# Substitutions in a minibinder against a spermidine/putrescine transporter ATPase

The target was the ATPase component of an ABC-type spermidine/putrescine transport system from Lactobacillales.

Target sequence: MDEPLSALDAHLKESMVREIKKIHQASNATTLYVTHDQKEAMALADRVIVMNQGQIEQFDTPYNIYHHPKTEFVARFVGKAQLIKGIWKGDQFYPNQAVNGASWKAPHINVHFKQLNTLPILPEQFELRDYHDQGKGIVGRVLDQQFLGRETQYGIQLEDGQELVISSNQPQAFKVNQTVLLNFKGVQES

Starting minibinder: MDLKEFLERFKKEARERFGDIIFIYEFDEDDFDDEELNEELLEKLLEVLSKAPPGKDIVVLEKR

Predicted structure:
Amino acid sequence: MDEPLSALDAHLKESMVREIKKIHQASNATTLYVTHDQKEAMALADRVIVMNQGQIEQFDTPYNIYHHPKTEFVARFVGKAQLIKGIWKGDQFYPNQAVNGASWKAPHINVHFKQLNTLPILPEQFELRDYHDQGKGIVGRVLDQQFLGRETQYGIQLEDGQELVISSNQPQAFKVNQTVLLNFKGVQES
Amino acid sequence: MDLKEFLERFKKEARERFGDIIFIYEFDEDDFDDEELNEELLEKLLEVLSKAPPGKDIVVLEKR
Repeated sequence: MDEPLSALDAHLKESMVREIKKIHQASNATTLYVTHDQKEAMALADRVIVMNQGQIEQFDTPYNIYHHPKTEFVARFVGKAQLIKGIWKGDQFYPNQAVNGASWKAPHINVHFKQLNTLPILPEQFELRDYHDQGKGIVGRVLDQQFLGRETQYGIQLEDGQELVISSNQPQAFKVNQTVLLNFKGVQES
Repeated sequence: MDLKEFLERFKKEARERFGDIIFIYEFDEDDFDDEELNEELLEKLLEVLSKAPPGKDIVVLEKR
């Protein structure tokens, strides 16, 4: 059965997908849905095939694609992970711009990132501290912030010019232009 | 190969190997480069589908 949706607007597409699935519920048939809409893919699928330029980047659950990307493409364009440059020694990552000897334990990172000397970090996996608290980390400056209730979202610029989006549920607020230290909230939280 | 040819072959091969499959897609011919749609990709997709449990919703996500 073929259901081409490319000529329909977004509202009709969503409605038609639901009706197609409803019609085929009793058949236990596999539904293969092909789309460029990442949000829809992550919400609908039991499994996702991430494809890029004729290559299969990853085949996995939505959870694993978000939390355990296998390639840089998956990390950046499908997930929300941001790549921090550094050097790997085993499961320990040493960010290039570390102050006071910062390094982070990051088990379960795909070998792809170890070969690229990067660590993919999700917005919620950063911990922030005031720079003047004299700690370890990488140095950034707050560009903007939005209080969203359960979390505050920060735009932060690193010293190399890289801009990050960080989601924090920390009680301390950080102000625009404040210098902060960033660390990876690794295994200790899970 | 062009997208129309690729899809026709993919659907035929997938149904022969895996039985009843529902295909839903929302892209135009111009969303893919013909060079990207080749025999190697076709076989990789079929291999990936062979590892999926039957009756599951699988999404192929392609960058626009």

All structures and binding outcomes here were predicted in silico, not measured.

## Step 1: I22L/F23Y

With I22L/F23Y, predicted affinity was lower than for the starting design. Both positions lay in the binder's first strand. Ile22 had rested against target His24, Ala29 and Thr31, and Phe23 against target Leu32. The variant could not be placed reliably on the target, so the loss could not be traced to either the altered branching or the added hydroxyl. The starting sequence remained the working design.

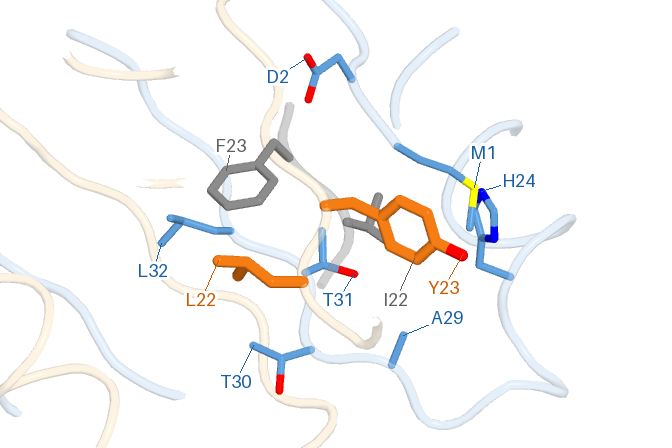
I22L/F23Y overlaid on the earlier pose, with old side chains in gray, new ones in orange and target residues, including His24, Ala29, Thr31 and Leu32, in blue. These views use one predicted model apiece and draw its polar contacts as dashes; the description keeps to bonds found in a majority of the models.

## Step 2: I21T

I21T gave a poorer predicted binder and was dropped. Binder Ile21, in the loop before the first strand, had only grazed target Met1, Thr30 and Leu32. Those marginal contacts did not explain the result, and the threonine variant had no dependable bound model.

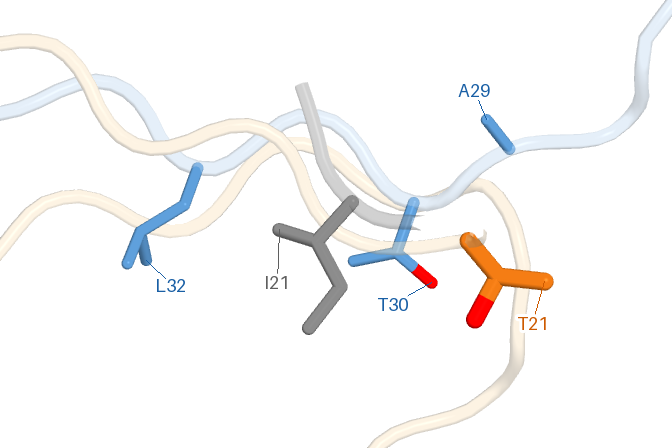
I21T overlaid on the earlier pose, beside target Ala29, Thr30 and Leu32.

## Step 3: V48N/L61F

V48N/L61F came out behind in the prediction and was not kept. Val48, in the binder's second helix, had covered target Ile49 and Phe59, while Leu61, in its second strand, sat among target His36, Gln38, Ala41 and Val78. A polar amide may have suited the first patch poorly, or a rigid ring may have crowded the second, but the variant's placement was too uncertain to tell.

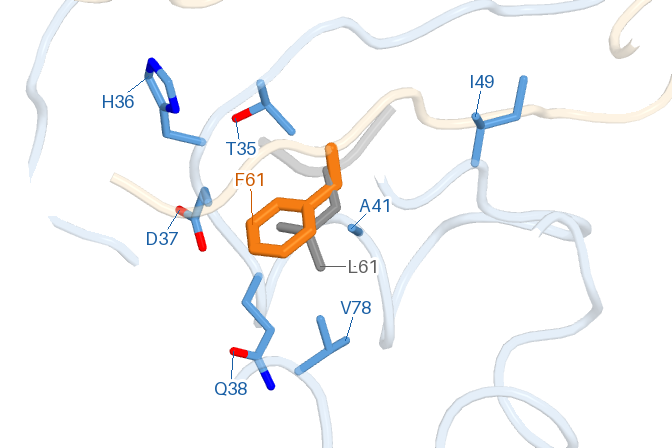
L61F among target His36, Gln38, Ala41 and Val78.

## Step 4: E36I/I58K

Predicted affinity decreased with E36I/I58K, and the pair was discarded. Binder loop residue Glu36 had touched target Gln53 and Gly54. Ile58, in the binder's second strand, had lain against target Thr30, Leu32 and Ile49. Burying a charge on that largely nonpolar surface was a plausible cost, although the substitutions were not separated and no reliable complex emerged.

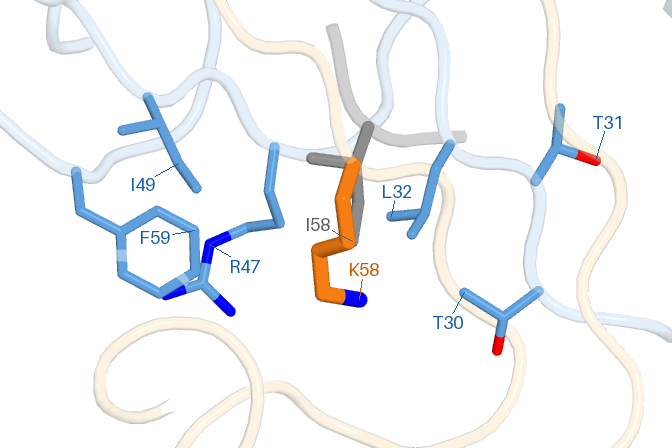
I58K with target Thr30, Leu32 and Ile49.

## Step 5: K56R

K56R lowered predicted affinity, leaving the working design as it was. Binder Lys56, in the loop entering the second strand, had made a backbone hydrogen bond with target Thr31 and leaned on target Asp46. Arginine preserved the charge, so its bulkier end may have been the difficulty. Its contacts could not be modelled with confidence.

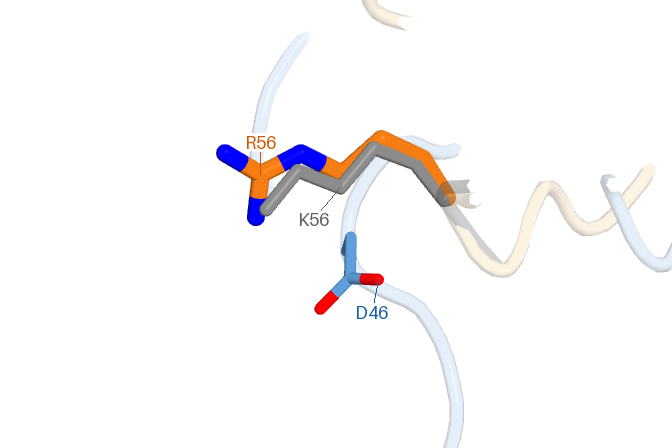
K56R beside target Asp46.

## Step 6: D20F

The D20F variant was a poorer predicted binder and was set aside. Binder Asp20, a loop residue, had contacted only target Ala29. Replacing a small acid with an aromatic ring left the binding position uncertain, and that single contact offered little explanation.

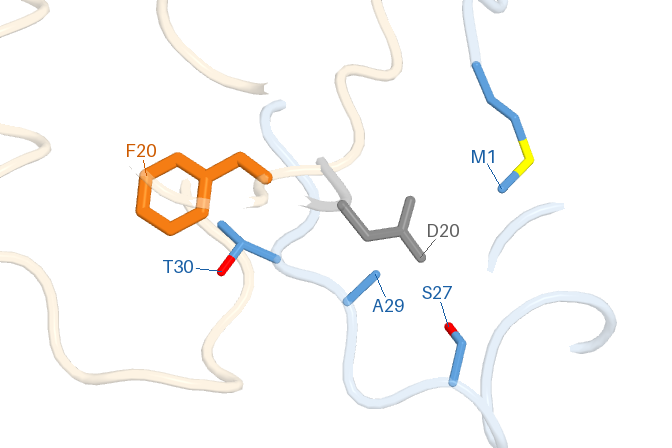
D20F overlaid on the earlier pose, near target Met1, Ser27, Ala29 and Thr30.

## Step 7: K56S

K56S increased predicted affinity and entered the working design. Binder Ser56 kept the backbone hydrogen bond with target Thr31 but gave up the contact with target Asp46, and binder Asp20 lost touch with target Ala29. No new contact accounted for the gain. Taken with the arginine result, it suggested that this loop position was better served by a small side chain than by a long, positive one.

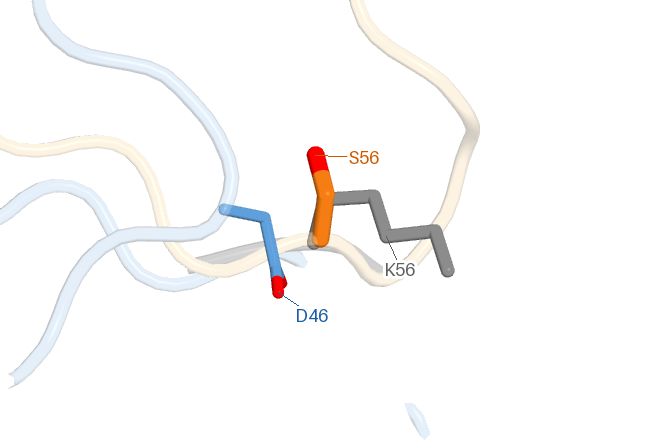
K56S beside target Asp46.

## Step 8: E36D

E36D left predicted affinity essentially unchanged, so the binder kept Glu36. The shorter acid met target Gln53 and Gly54 as glutamate had, suggesting that the extra reach mattered little in this loop.

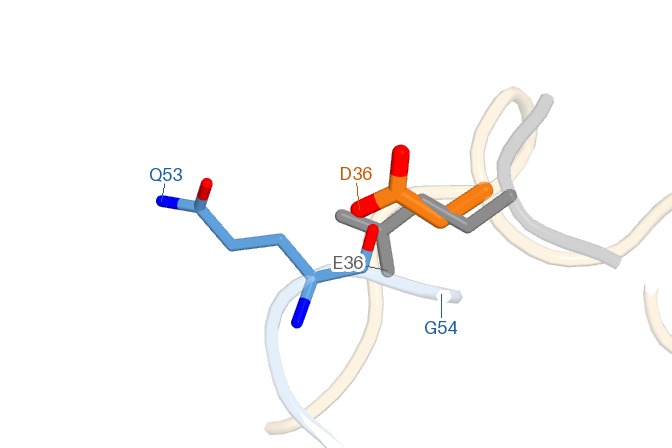
E36D next to target Gln53 and Gly54.

## Step 9: I24E/K44L/S56R/E62S

I24E/K44L/S56R/E62S came out far behind in the prediction, and none of it was retained. Ile24, in the binder's first strand, had nestled against target residues including Leu5, Ile20 and Tyr33, a hydrophobic setting likely to penalize a carboxylate. Binder Lys44 had only brushed target Gln55 and Ile56, whereas binder Glu62 had rested on target Met51, which serine might not reach. S56R brought back a residue already disfavored in step 5. Without a trustworthy bound structure, these possible costs could not be apportioned.

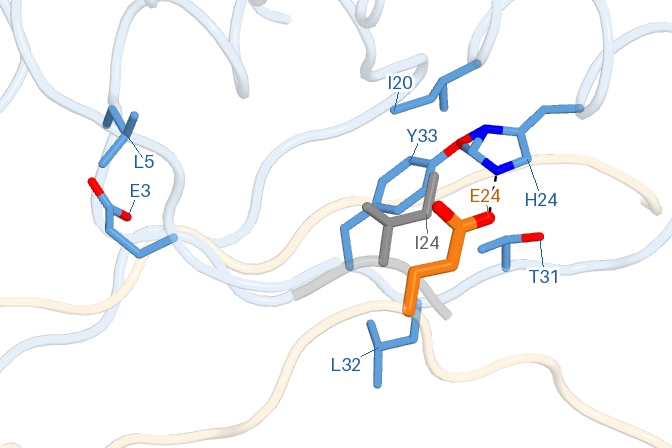
I24E among target Leu5, Ile20, Thr31 and Tyr33.

## Step 10: D57Q/V60H

Predicted affinity was much lower with D57Q/V60H, and the working design stood. In the binder's second strand, Asp57 had formed a salt bridge with target Lys21, and Val60 had fitted among target Leu32, Val34, Ile49 and Met51. Glutamine removed the charge, while histidine brought a larger, polar ring to a hydrophobic site. Either could have contributed, and the variant found no convincing position on the target.

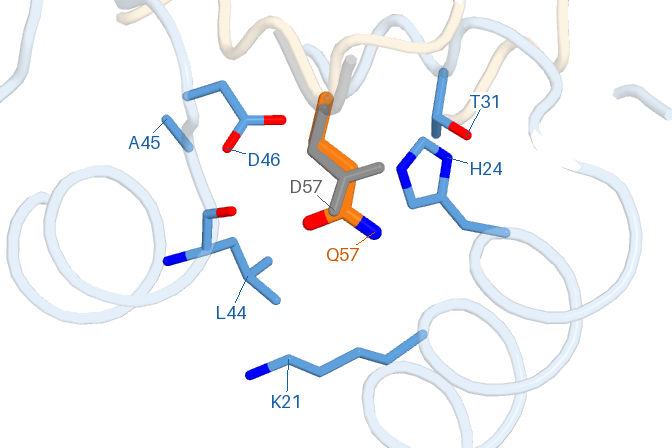
D57Q with target Lys21, His24, Leu44 and Asp46.

## Step 11: D57K

D57K produced a better predicted binder and was carried forward. Binder Asp57 had paired with target Lys21 but also sat close to the like charge of target Asp46. Lysine formed a salt bridge with Asp46 instead, lay against target His24 and Leu44, and preserved the backbone hydrogen bonds to target Asp46 and Arg47. Turning repulsion into attraction, together with packing by the longer side chain, probably outweighed the lost pairing.

Nearby, binder Ile21, Ile22 and Val59 gained contacts with target Thr30, Ile23 and Leu44, respectively. Binder Phe23 lost its backbone bond to target Met1, and binder Ile24 its contact with target Thr31.

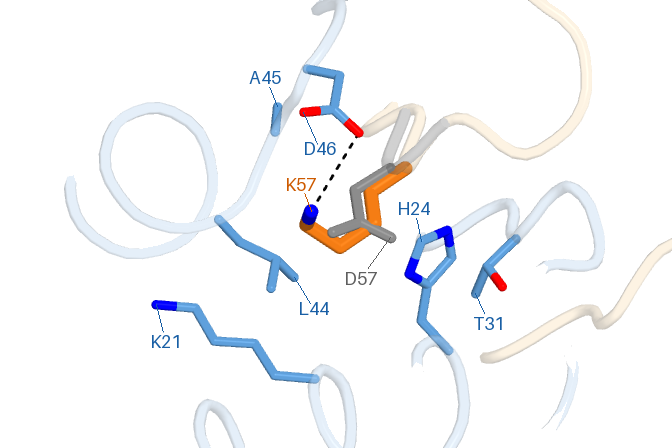
D57K with target Lys21, His24, Leu44 and Asp46.

## Step 12: I22L/E62L

I22L/E62L came out ahead in the prediction, and both substitutions joined the working design. Binder Leu22 still touched target Ile23 and Thr31, exchanging Ala29 for Met1. In the second strand, binder Leu62 kept glutamate's contact with target Met51 and its backbone bond to target Thr35, and also reached target Val34 and His36. A nonpolar side chain seemed a better match for Val34 and Met51, though this step alone could not divide the credit.

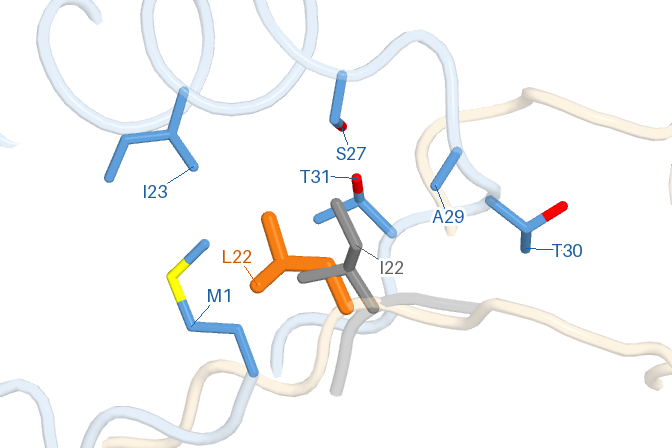
I22L near target Met1, Ile23, Ala29 and Thr31.

## Step 13: F10L/E35Y/L41T/I58V

Predicted affinity was higher with F10L/E35Y/L41T/I58V, which became the working design. Binder loop residue Glu35 had made no consistent contact, whereas Tyr35 formed a backbone hydrogen bond with target Gly54. In the second helix, binder Thr41 gave up leucine's contact with target Met51 but hydrogen-bonded to the backbone of that same glycine. Leu10, in the binder's first helix, still met target Leu32, and binder Val58 retained isoleucine's packing against target Leu32 and Ile49.

Elsewhere, binder Leu7 and Phe23 gained contact with target Val34, and binder Glu26 packed against target Tyr33. Binder Lys11 lost its salt bridge to target Asp2, and binder Ile21 its contact with target Thr30. The new bonds to Gly54 may have helped, but no substitution was tested alone.

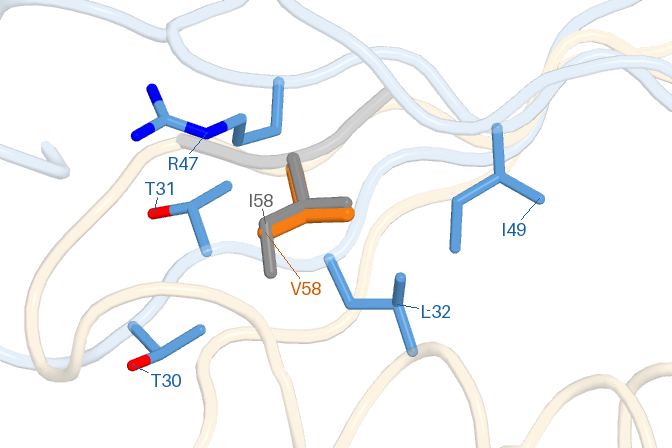
I58V with target Thr31, Leu32 and Ile49.

## Step 14: L22I

The reversion L22I came out about level in the prediction, and the binder kept Leu22. Isoleucine held the same backbone bonds and the contacts with target Ile23 and Thr31, adding target Ala29. The two isomers appeared interchangeable here, which pointed to E62L as the likelier source of the gain in step 12. It also cast suspicion on F23Y in step 1, although the surrounding sequence had since changed.

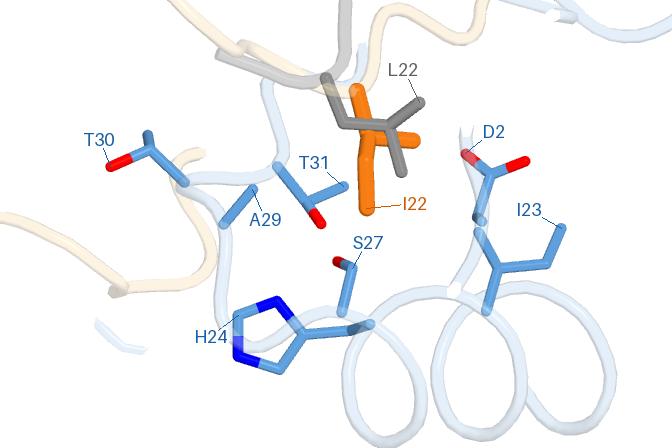
L22I near target Ile23, Ala29 and Thr31.

## Step 15: I24F/K51R

I24F/K51R made no appreciable difference to predicted affinity and was not adopted. Binder Phe24 retained the contacts with target Ile20 and Tyr33 and extended to target Ile23 and Thr31, while binder Lys57 lost a contact it had by then made with target Lys21. Position 51, in the binder's second helix, only skimmed target Phe59 with either side chain. The site around binder position 24 seemed to accept a larger hydrophobic group without clear benefit.

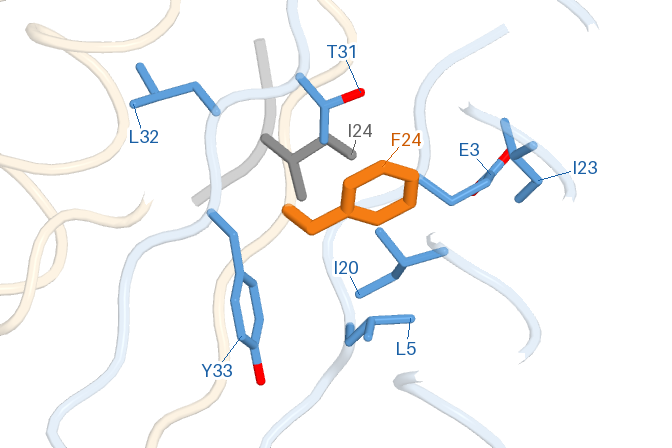
I24F among target Ile20, Ile23, Thr31 and Tyr33.

## Step 16: L62G

L62G sharply decreased predicted affinity and was rejected. Binder Gly62 kept the backbone bond with target Thr35 but lost leucine's packing against target Val34 and Met51, and binder Val60 also lost Met51. Other contacts shifted, including a new one between binder Leu61 and target Phe77, without making up the difference. The backbone bond alone appeared insufficient: glycine probably left the hydrophobic patch uncovered, and its flexibility may also have loosened the strand.

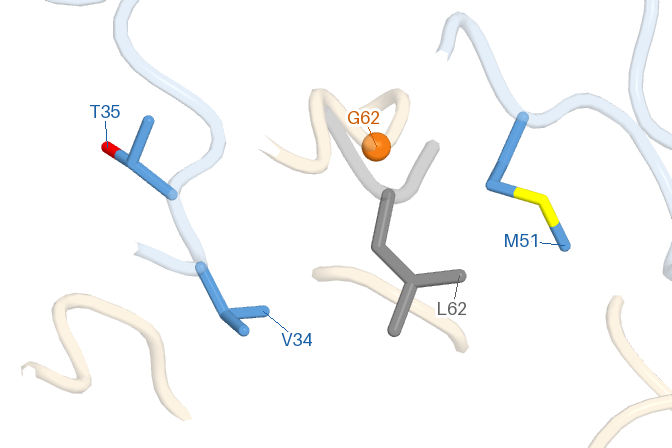
L62G beside target Val34, Thr35 and Met51.

## The final design

The best design was that of step 13, carrying F10L/I22L/E35Y/L41T/K56S/D57K/I58V/E62L. Its predicted affinity was far higher than that of the start, and its interface was modelled with confidence.

Final sequence: MDLKEFLERLKKEARERFGDILFIYEFDEDDFDDYELNEETLEKLLEVLSKAPPGSKVVVLLKR

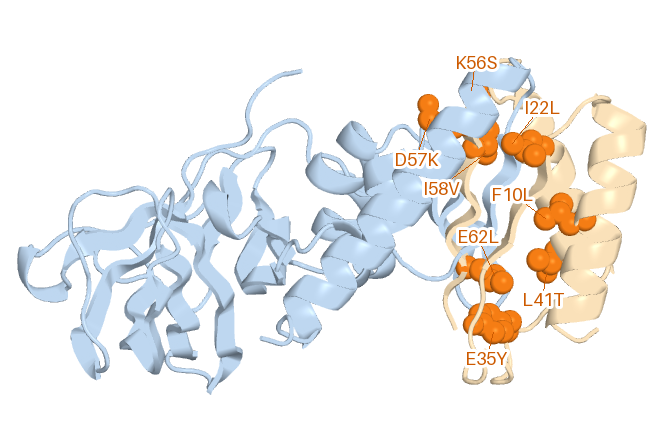
The final complex, with the target in pale blue, the binder in pale orange and side chains that differ from the start as orange spheres.

## What the predictions favored

The predictions favored a binder whose two strands, around positions 22–26 and 57–63, hydrogen-bonded to the target's backbone along Thr30–Thr35 and Asp46–Met51. These strands needed mostly hydrophobic side chains. In the binder, leucine or isoleucine served at 22, isoleucine or phenylalanine at 24, valine at 58–60 and leucine at 61 and 62, with the most direct evidence for Leu62 against target Val34 and Met51. Binder helix residues Leu10, Leu45, Val48 and Leu49 added cover around target Leu32 and Ile49.

At the polar margins, the preferred binder had a small serine at 56 and a lysine at 57 facing target Asp46. Hydrogen bonds from binder Tyr35 and Thr41 to target Gly54 accompanied a further predicted gain, though only as part of a group.

The predictions argued against glycine at binder position 62, arginine at 56, threonine at 21 and phenylalanine at 20. Charged or polar replacements at the hydrophobic positions 24, 48, 58 and 60 also looked best avoided, with the caution that each was tried only alongside other substitutions.